Researcher: A binder at this site has to match acidic, neutral polar and greasy side chains, all on one helical surface. The target is a DUF4754 family protein from Escherichia coli: MNNHYKQLVNLLLERHSFSLAKTNGENKTAADNSLILGLSGLQRAAFCADDSEALTEINELISQMDIDGYIQPYNLAVV

The starting binder is a nanobody: EVQLVESGGGLVQAGESLRLSCAASGSTSIIYVMGWYRQPPGKQREGVAAINIDGSTRYAESVKGRFAISKANAKNTVYLQMNSLRPEDTAVYYCKVNANFGFYWGQGTQVTVSS

Modelled complex:
């Protein structure tokens, strides 16, 4: 998956973390649903771009959130 | 729109097995991830197992080695084989799918494991 997708995933994770912090976690279900919907949007973008590698990796992120309740942010180098 | 129907729940004794089924219908949407959650009495809903469209699987630590998720692509159906059941596995089990325009939940099926 290219770094553009990884940057977008990290932005979704940052938004999710900020949302939880604003309510001290009281909105956990809504915040988790929003994160999954954001990832589904990237999934759609990958599908429309015929990017099967990105689609596969985004599907794995959805599984990680569903089962583990956490996605590790990508460690992107600053250039 | 996707409709999900769970089946296979019931009352069993500890050490026994059950197989849950979830059939997805109502749309030609591509289903990318199918999985199972459970909600034990008085607790929050938790993820149990997921299977991706490529066949790769992920399990919660508490069920690894006892539960197996599988799918029948031709039927848009996901299965959860639950072996060596324990009383702490007692919960309402929910099917969840992620498709190309959102995610969908089943209504749940009760699994009760007595000692």
């Amino acid at each position: 998956m290219n770094n553009h997708y990884k940057q977008l995933v990290n932005l979704l994770l940052e938004r999710h973390s900020f949302s939880l912090a604003k309510t001290n976690g009281e909105n956990k279900t809504a915040a988790d649903n929003s994160l999954i919907l954001g990832l589904s949007g990237l999934q759609r973008a990958a599908f429309c771009a015929d990017d099967s590698e990105a689609l596969t990796e985004i599907n794995e992120l959805i599984s990680q959130m569903d089962i583990d309740g956490y996605i590790q942010p990508y460690n992107l180098a600053v250039v | 729109e996707v409709q999900l129907v769970e089946s296979g729940g019931g009352l069993v004794q500890a050490g026994e097995s059950l197989r849950l089924s979830c059939a997805a219908s109502g749309s030609t949407s591509i289903i990318y991830v199918m999985g199972w959650y459970r909600q034990p009495p008085g607790k929050q809903r938790e993820g149990v197992a997921a299977i991706n469209i490529d066949g790769s699987t992920r399990y919660a630590e508490s069920v690894k080695g006892r539960f197996a998720i599988s799918k029948a692509n031709a039927k848009n159906t996901v299965y959860l084989q639950m072996n060596s059941l324990r009383p702490e596995d007692t919960a309402v089990y929910y099917c969840k799918v992620n498709a190309n325009f959102g995610f969908y939940w089943g209504q749940g099926t009760q699994v009760t494991v007595s000692s």

Residues are numbered sequentially along each chain, without an antibody scheme.

Modeller: All structures and binding outcomes here are computed, not measured. Each candidate is an edited nanobody compared with the reference, the best design so far.

Researcher: What's the verdict on K96H, in CDR3?

Modeller: Unfavourable, with far weaker predicted binding. K96 forms a salt bridge with target D66, and with histidine no reliable binding arrangement emerges. Being shorter and mostly uncharged, histidine probably cannot replace that pairing.

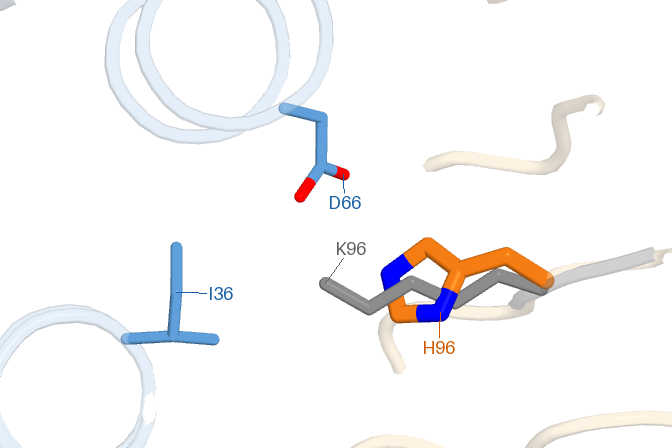
K96H is overlaid on the reference pose, with the old side chain gray, the new one orange, and target I36 and D66 blue. Here and below, any dashes link polar atoms that lie close in one sampled model; the discussion ignores those that don't recur across predictions.

Researcher: I'm thinking about I30L/N52R, in CDR1 and CDR2. Worth it?

Modeller: Probably not; binding is predicted to fall sharply. I30 rests against target F47, while N52 touches target N59 and hydrogen-bonds to E60 and S63. The candidate's placement is uncertain. Arginine may be too long for those bonds, but neither edit can be blamed alone.

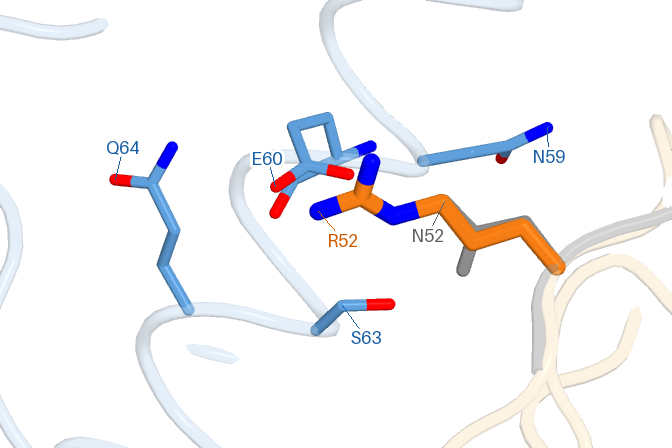
N52R is overlaid on the reference pose beside target N59, E60, S63 and Q64.

Researcher: Up, down, or flat: binding after R58V, in CDR2?

Modeller: Far down, in the prediction. R58 makes salt bridges with target E60 and D68 and lies along Q64 and I67. Valine has neither the charge nor the reach, which may explain why no dependable complex appears.

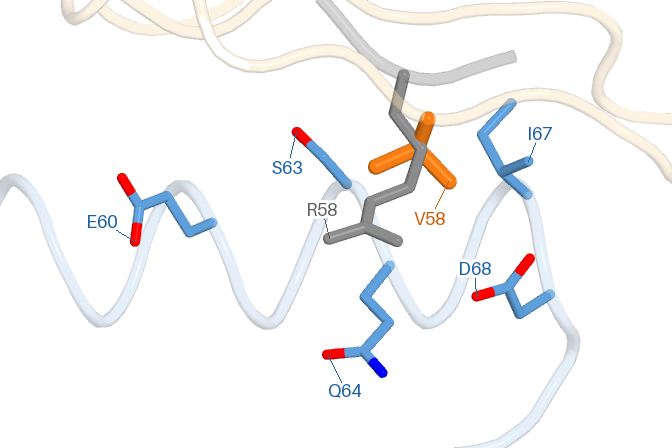
R58V is shown with target E60, Q64, I67 and D68.

Researcher: What's the verdict on R58Y/Y59F, both in CDR2?

Modeller: Unfavourable: modelled binding is much weaker, with no settled placement. Tyrosine cannot supply R58's salt bridges, while binder Y59 only grazes target I67 in the reference. The lost charge is the likelier cause, though the edits come together.

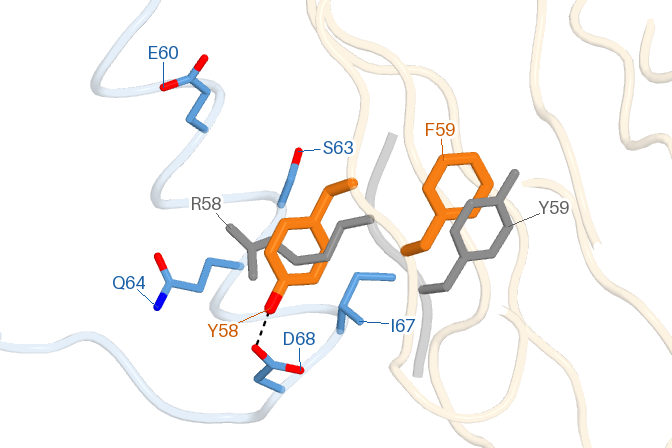
R58Y/Y59F is shown with target E60, Q64, I67 and D68.

Researcher: Is R58W worth making?

Modeller: Probably not; a large loss is predicted, again without a trustworthy complex. Tryptophan offers plenty of surface for target Q64 and I67 but no charge for the acids nearby, so bulk seems no substitute for arginine.

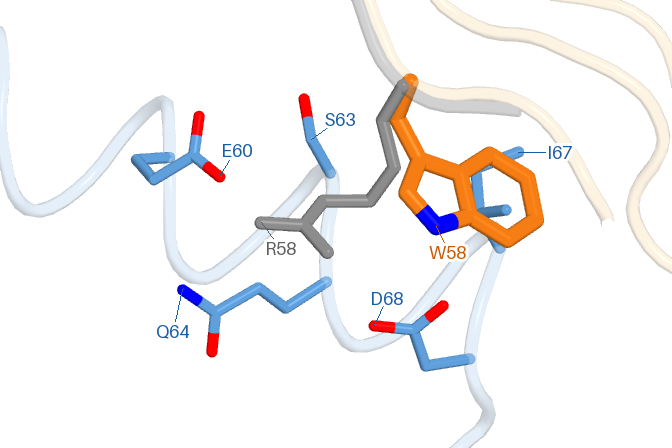
R58W is overlaid on the reference pose beside target E60, Q64, I67 and D68.

Researcher: Up, down, or flat after A50F, in CDR2?

Modeller: Steeply down, as computed. The methyl group of A50 sits against target I67, and the candidate cannot be placed with confidence. A ring probably overfills that space.

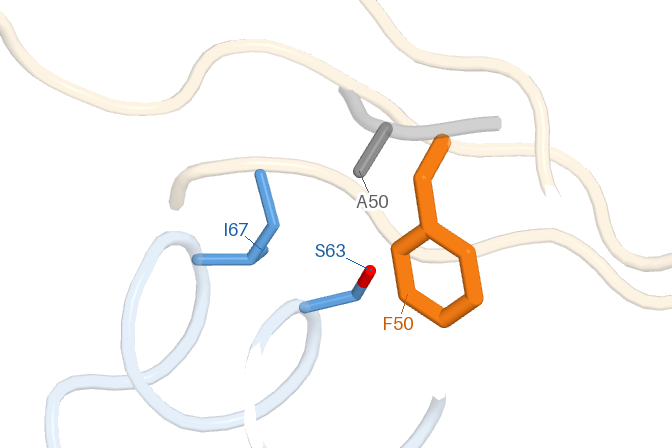
A50F is shown with target S63 and I67.

Researcher: And the verdict on Y32K, in CDR1?

Modeller: Unfavourable, with weaker binding expected. Y32 lies against target Q43, L55 and N59, whereas lysine keeps only Q43. Binder I30 also loses target F47. A broad ring seems to suit this partly greasy patch better than a flexible, charged chain.

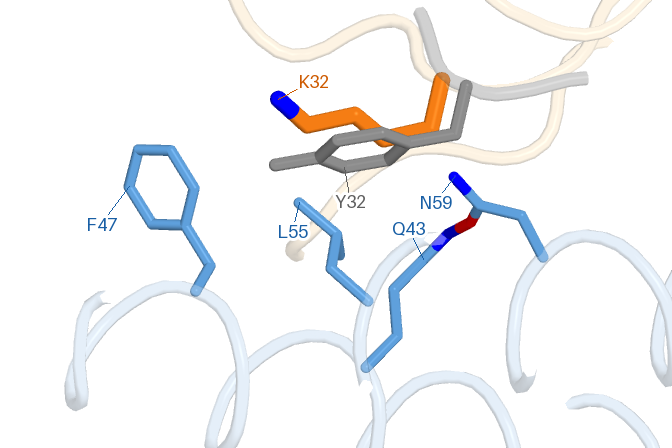
Y32K is shown with target Q43, F47, L55 and N59.

Researcher: What about N52Q/Y59V? Worth it?

Modeller: Probably not; binding is predicted to fall. Q52 keeps target N59 and E60 but loses the hydrogen bond to S63, perhaps because its amide reaches too far. V59 skims target I67 as tyrosine does, and binder F103 loses target N33. Either edit could contribute.

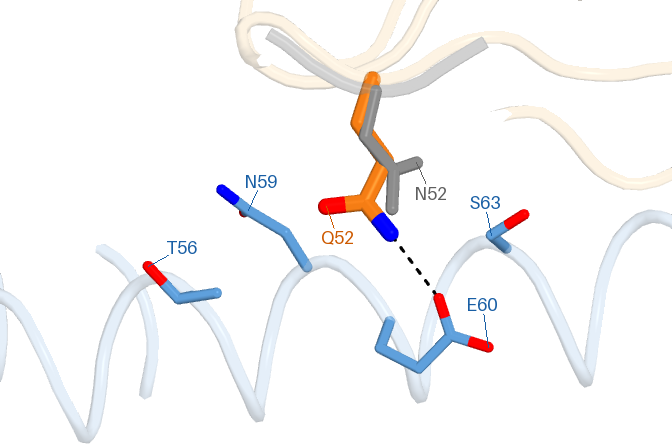
N52Q is shown with target T56, N59, E60 and S63.

Researcher: Up, down, or flat after V33I/S56T, in CDR1 and CDR2?

Modeller: Up, by prediction, and this candidate replaces the starting design as the reference. I33 meets target N59 and I62 just as valine does, and binder position 56 only brushes target E60 either way. Isoleucine may fill the space more snugly, but the contacts don't explain the gain or separate the edits.

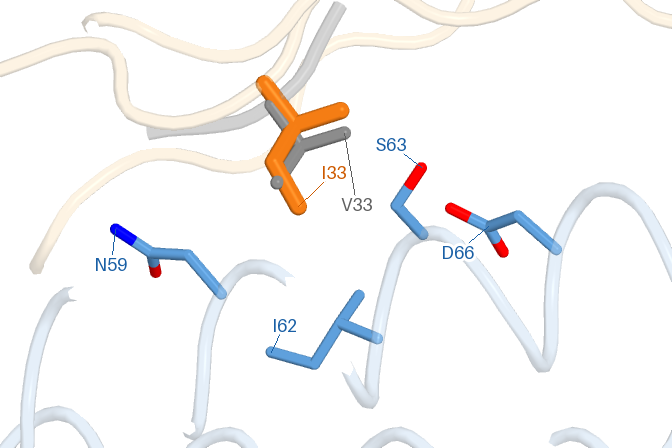
V33I is shown with target N59, I62, S63 and D66.

Researcher: What's the verdict on I30N?

Modeller: Unfavourable: predicted binding weakens. Isoleucine leans on target F47, while asparagine finds no lasting contact here. Losing that hydrophobic contact is the likely cost.

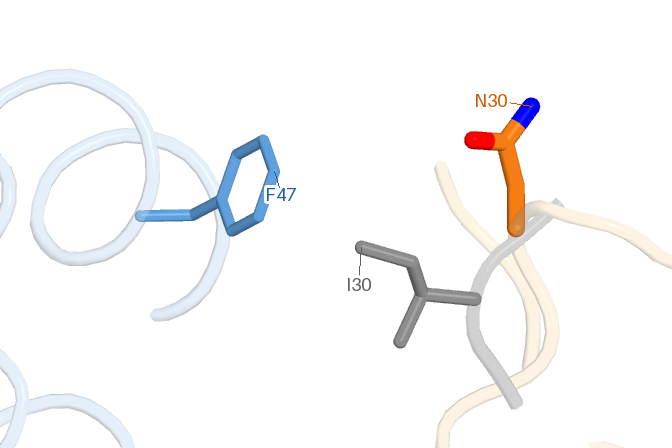
I30N is shown with target F47.

Researcher: I'm thinking about Y32F. Worth it?

Modeller: Probably, yes. A gain in binding is predicted, and Y32F joins the reference. The ring keeps target Q43 and L55 and exchanges N59 for F47, while binder N52 picks up target N59. Without its hydroxyl, the ring may settle more easily against the hydrophobic patch.

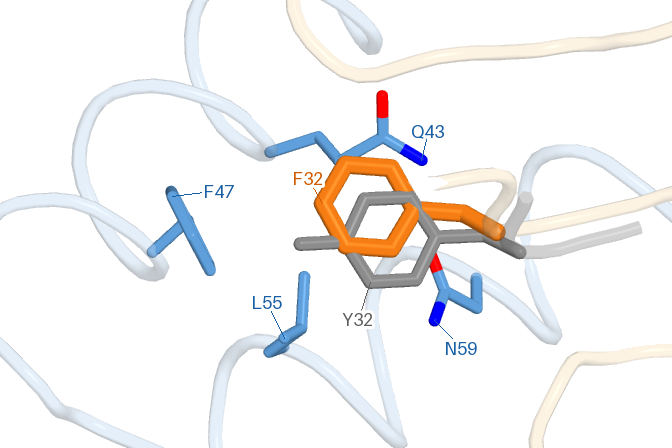
Y32F is shown with target Q43, F47, L55 and N59.

Researcher: Up, down, or flat after N98I, in CDR3?

Modeller: A long way down, in the model. N98 hydrogen-bonds to target S40 and Q43, whereas isoleucine makes only glancing contact with those residues and with I62 and D66. Its side chain cannot form hydrogen bonds, which plausibly accounts for the drop.

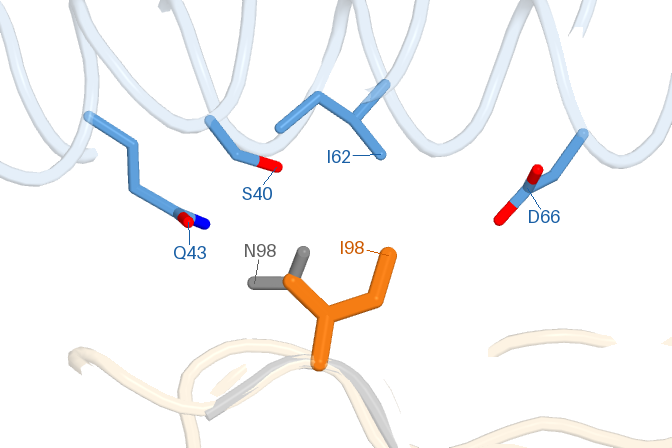
N98I is shown with target S40, Q43, I62 and D66.

Researcher: And the verdict on N98Q?

Modeller: Neutral. Predicted binding is about the same, so N98 stays. Glutamine keeps the hydrogen bonds to target S40 and Q43 and adds contact with I62, though binder N52 loses target N59 and binder F101 loses target R44. The amide appears to matter more than its exact reach.

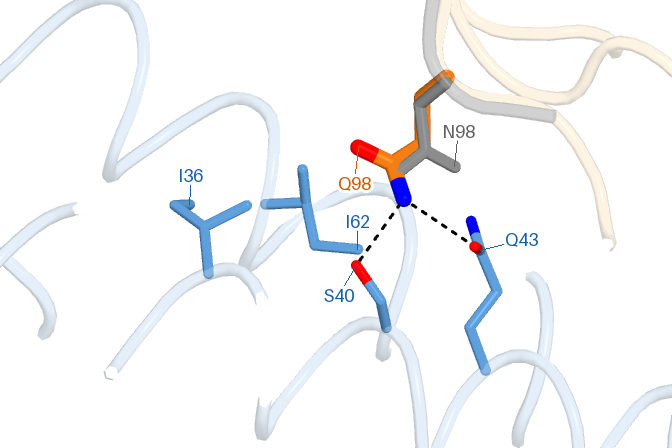
N98Q is shown with target I36, S40, Q43 and I62.

Researcher: Is I30N worth it on the current reference?

Modeller: Probably, yes. This time binding is predicted to improve, and the edit is carried forward. N30 now holds the contact that isoleucine makes with target F47. Binder F101 gains target Q43 and F47, and binder F103 gains target S40, while binder N52 loses target N59. Only Y32F distinguishes this from the earlier I30N candidate, so F32 may position the loop in a way that accommodates asparagine.

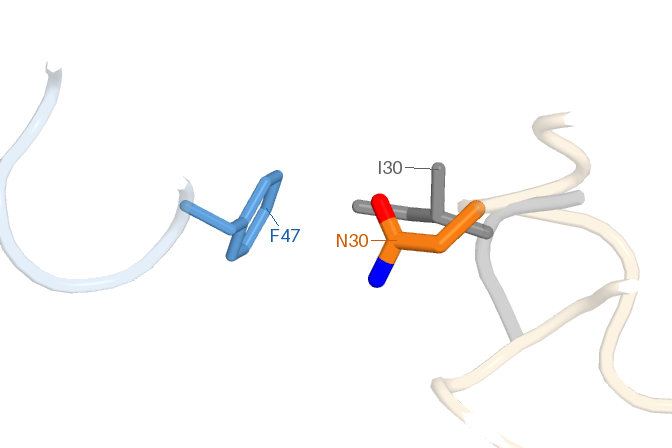
I30N is shown beside target F47.

Researcher: Up, down, or flat after F101P, in CDR3?

Modeller: Down, as predicted. F101 spreads over target Q43, R44 and F47, and proline keeps no stable contact, although binder N52 recovers target N59. The missing aromatic surface probably matters, and proline may also constrain the loop.

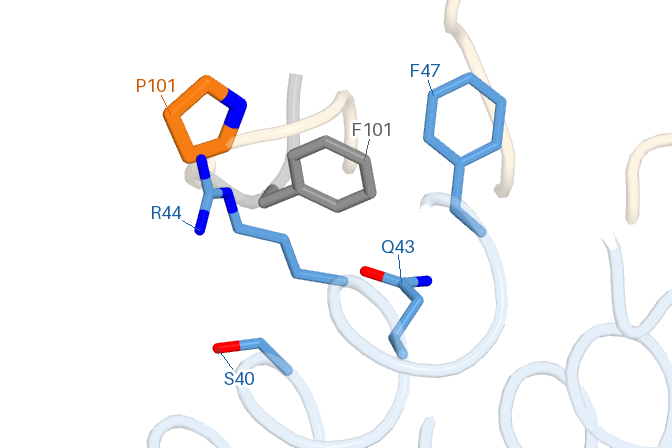
F101P is shown with target S40, Q43, R44 and F47.

Researcher: What's the verdict on F103V, also in CDR3?

Modeller: Unfavourable, with far weaker computed binding. F103 nestles against target I36, S40 and I62, while valine scarcely reaches the first two. Binder F101 also loses target Q43 and F47, suggesting that the larger side chain helps seat its neighbour.

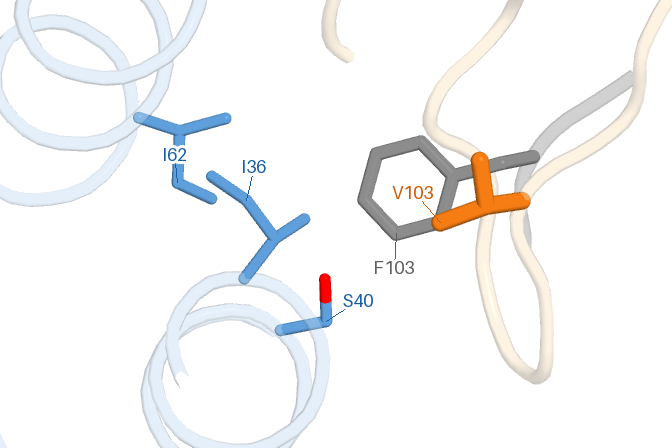
F103V is shown with target I36, S40 and I62.

Researcher: Would A50L be worth it?

Modeller: Probably not; binding is expected to fall. Leucine keeps alanine's contact with target I67 and adds S63 and D66, and binder F101 gains a backbone hydrogen bond with target S40. Those additions don't explain a loss. Crowding is possible, and would fit the larger predicted drop with phenylalanine.

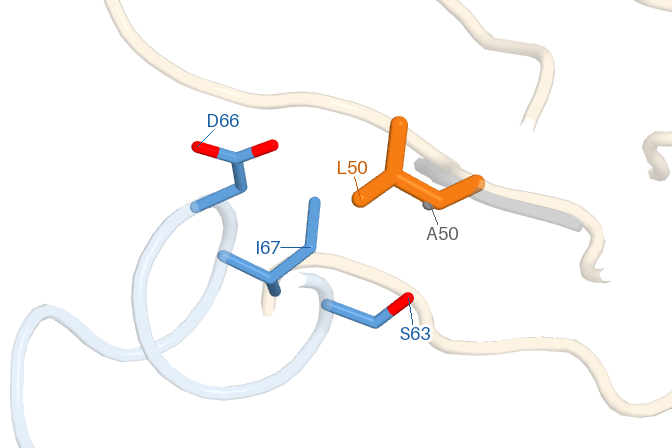
A50L is shown with target S63, D66 and I67.

Researcher: Up, down, or flat after T56S?

Modeller: Flat, with little change predicted, so the reference keeps T56. Both side chains hardly meet target E60. This reversal suggests that V33I supplies the gain in V33I/S56T, although the surrounding design now differs.

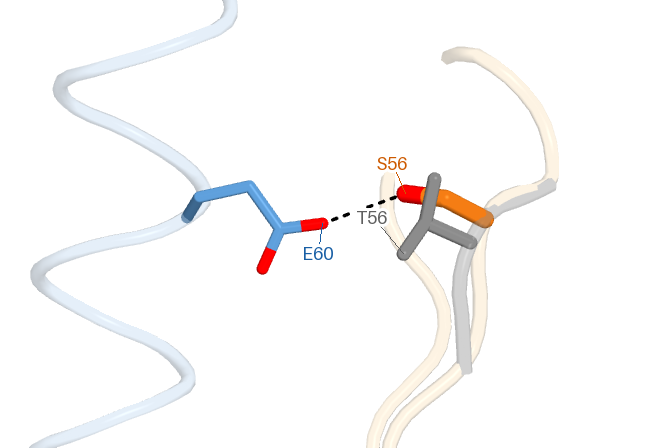
T56S is shown with target E60.

Researcher: Which design comes out best overall?

Modeller: The one carrying I30N/Y32F/V33I/S56T, which has a confidently modelled interface and is predicted to bind far better than the start: EVQLVESGGGLVQAGESLRLSCAASGSTSNIFIMGWYRQPPGKQREGVAAINIDGTTRYAESVKGRFAISKANAKNTVYLQMNSLRPEDTAVYYCKVNANFGFYWGQGTQVTVSS

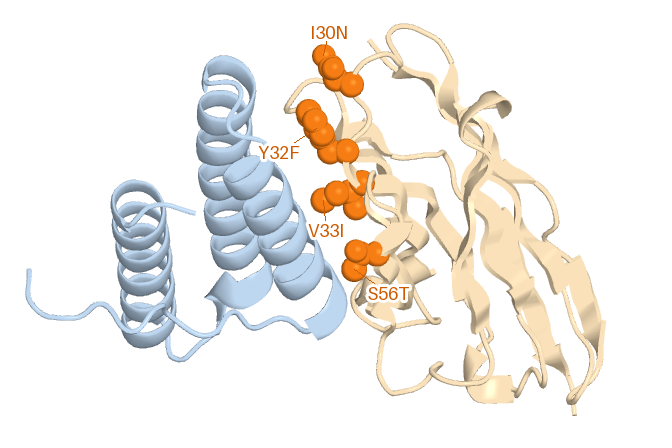
The whole final complex shows the target in pale blue and the binder in pale orange, with side chains that differ from the start as orange spheres.

Researcher: So what does this target want from a binder?

Modeller: The predictions favour positive charges facing its acids: binder K96 at target D66, which also takes a hydrogen bond from framework Y37, and binder R58 at target D68. They favour amides facing its neutral polar groups, with N52 at target S63 and asparagine or glutamine at position 98 near target Q43.

For packing, they favour phenylalanine at binder positions 32, 101 and 103, covering target F47, L55, I36 and I62 between them, and probably isoleucine at 33 against target N59 and I62. Asparagine at binder position 30 helps alongside F32 but hurts alongside Y32, and position 56 accepts serine or threonine.

They disfavour removing either positive charge, enlarging A50, replacing the amide at 98 with a greasy side chain, or giving up the aromatic rings at 32, 101 and 103.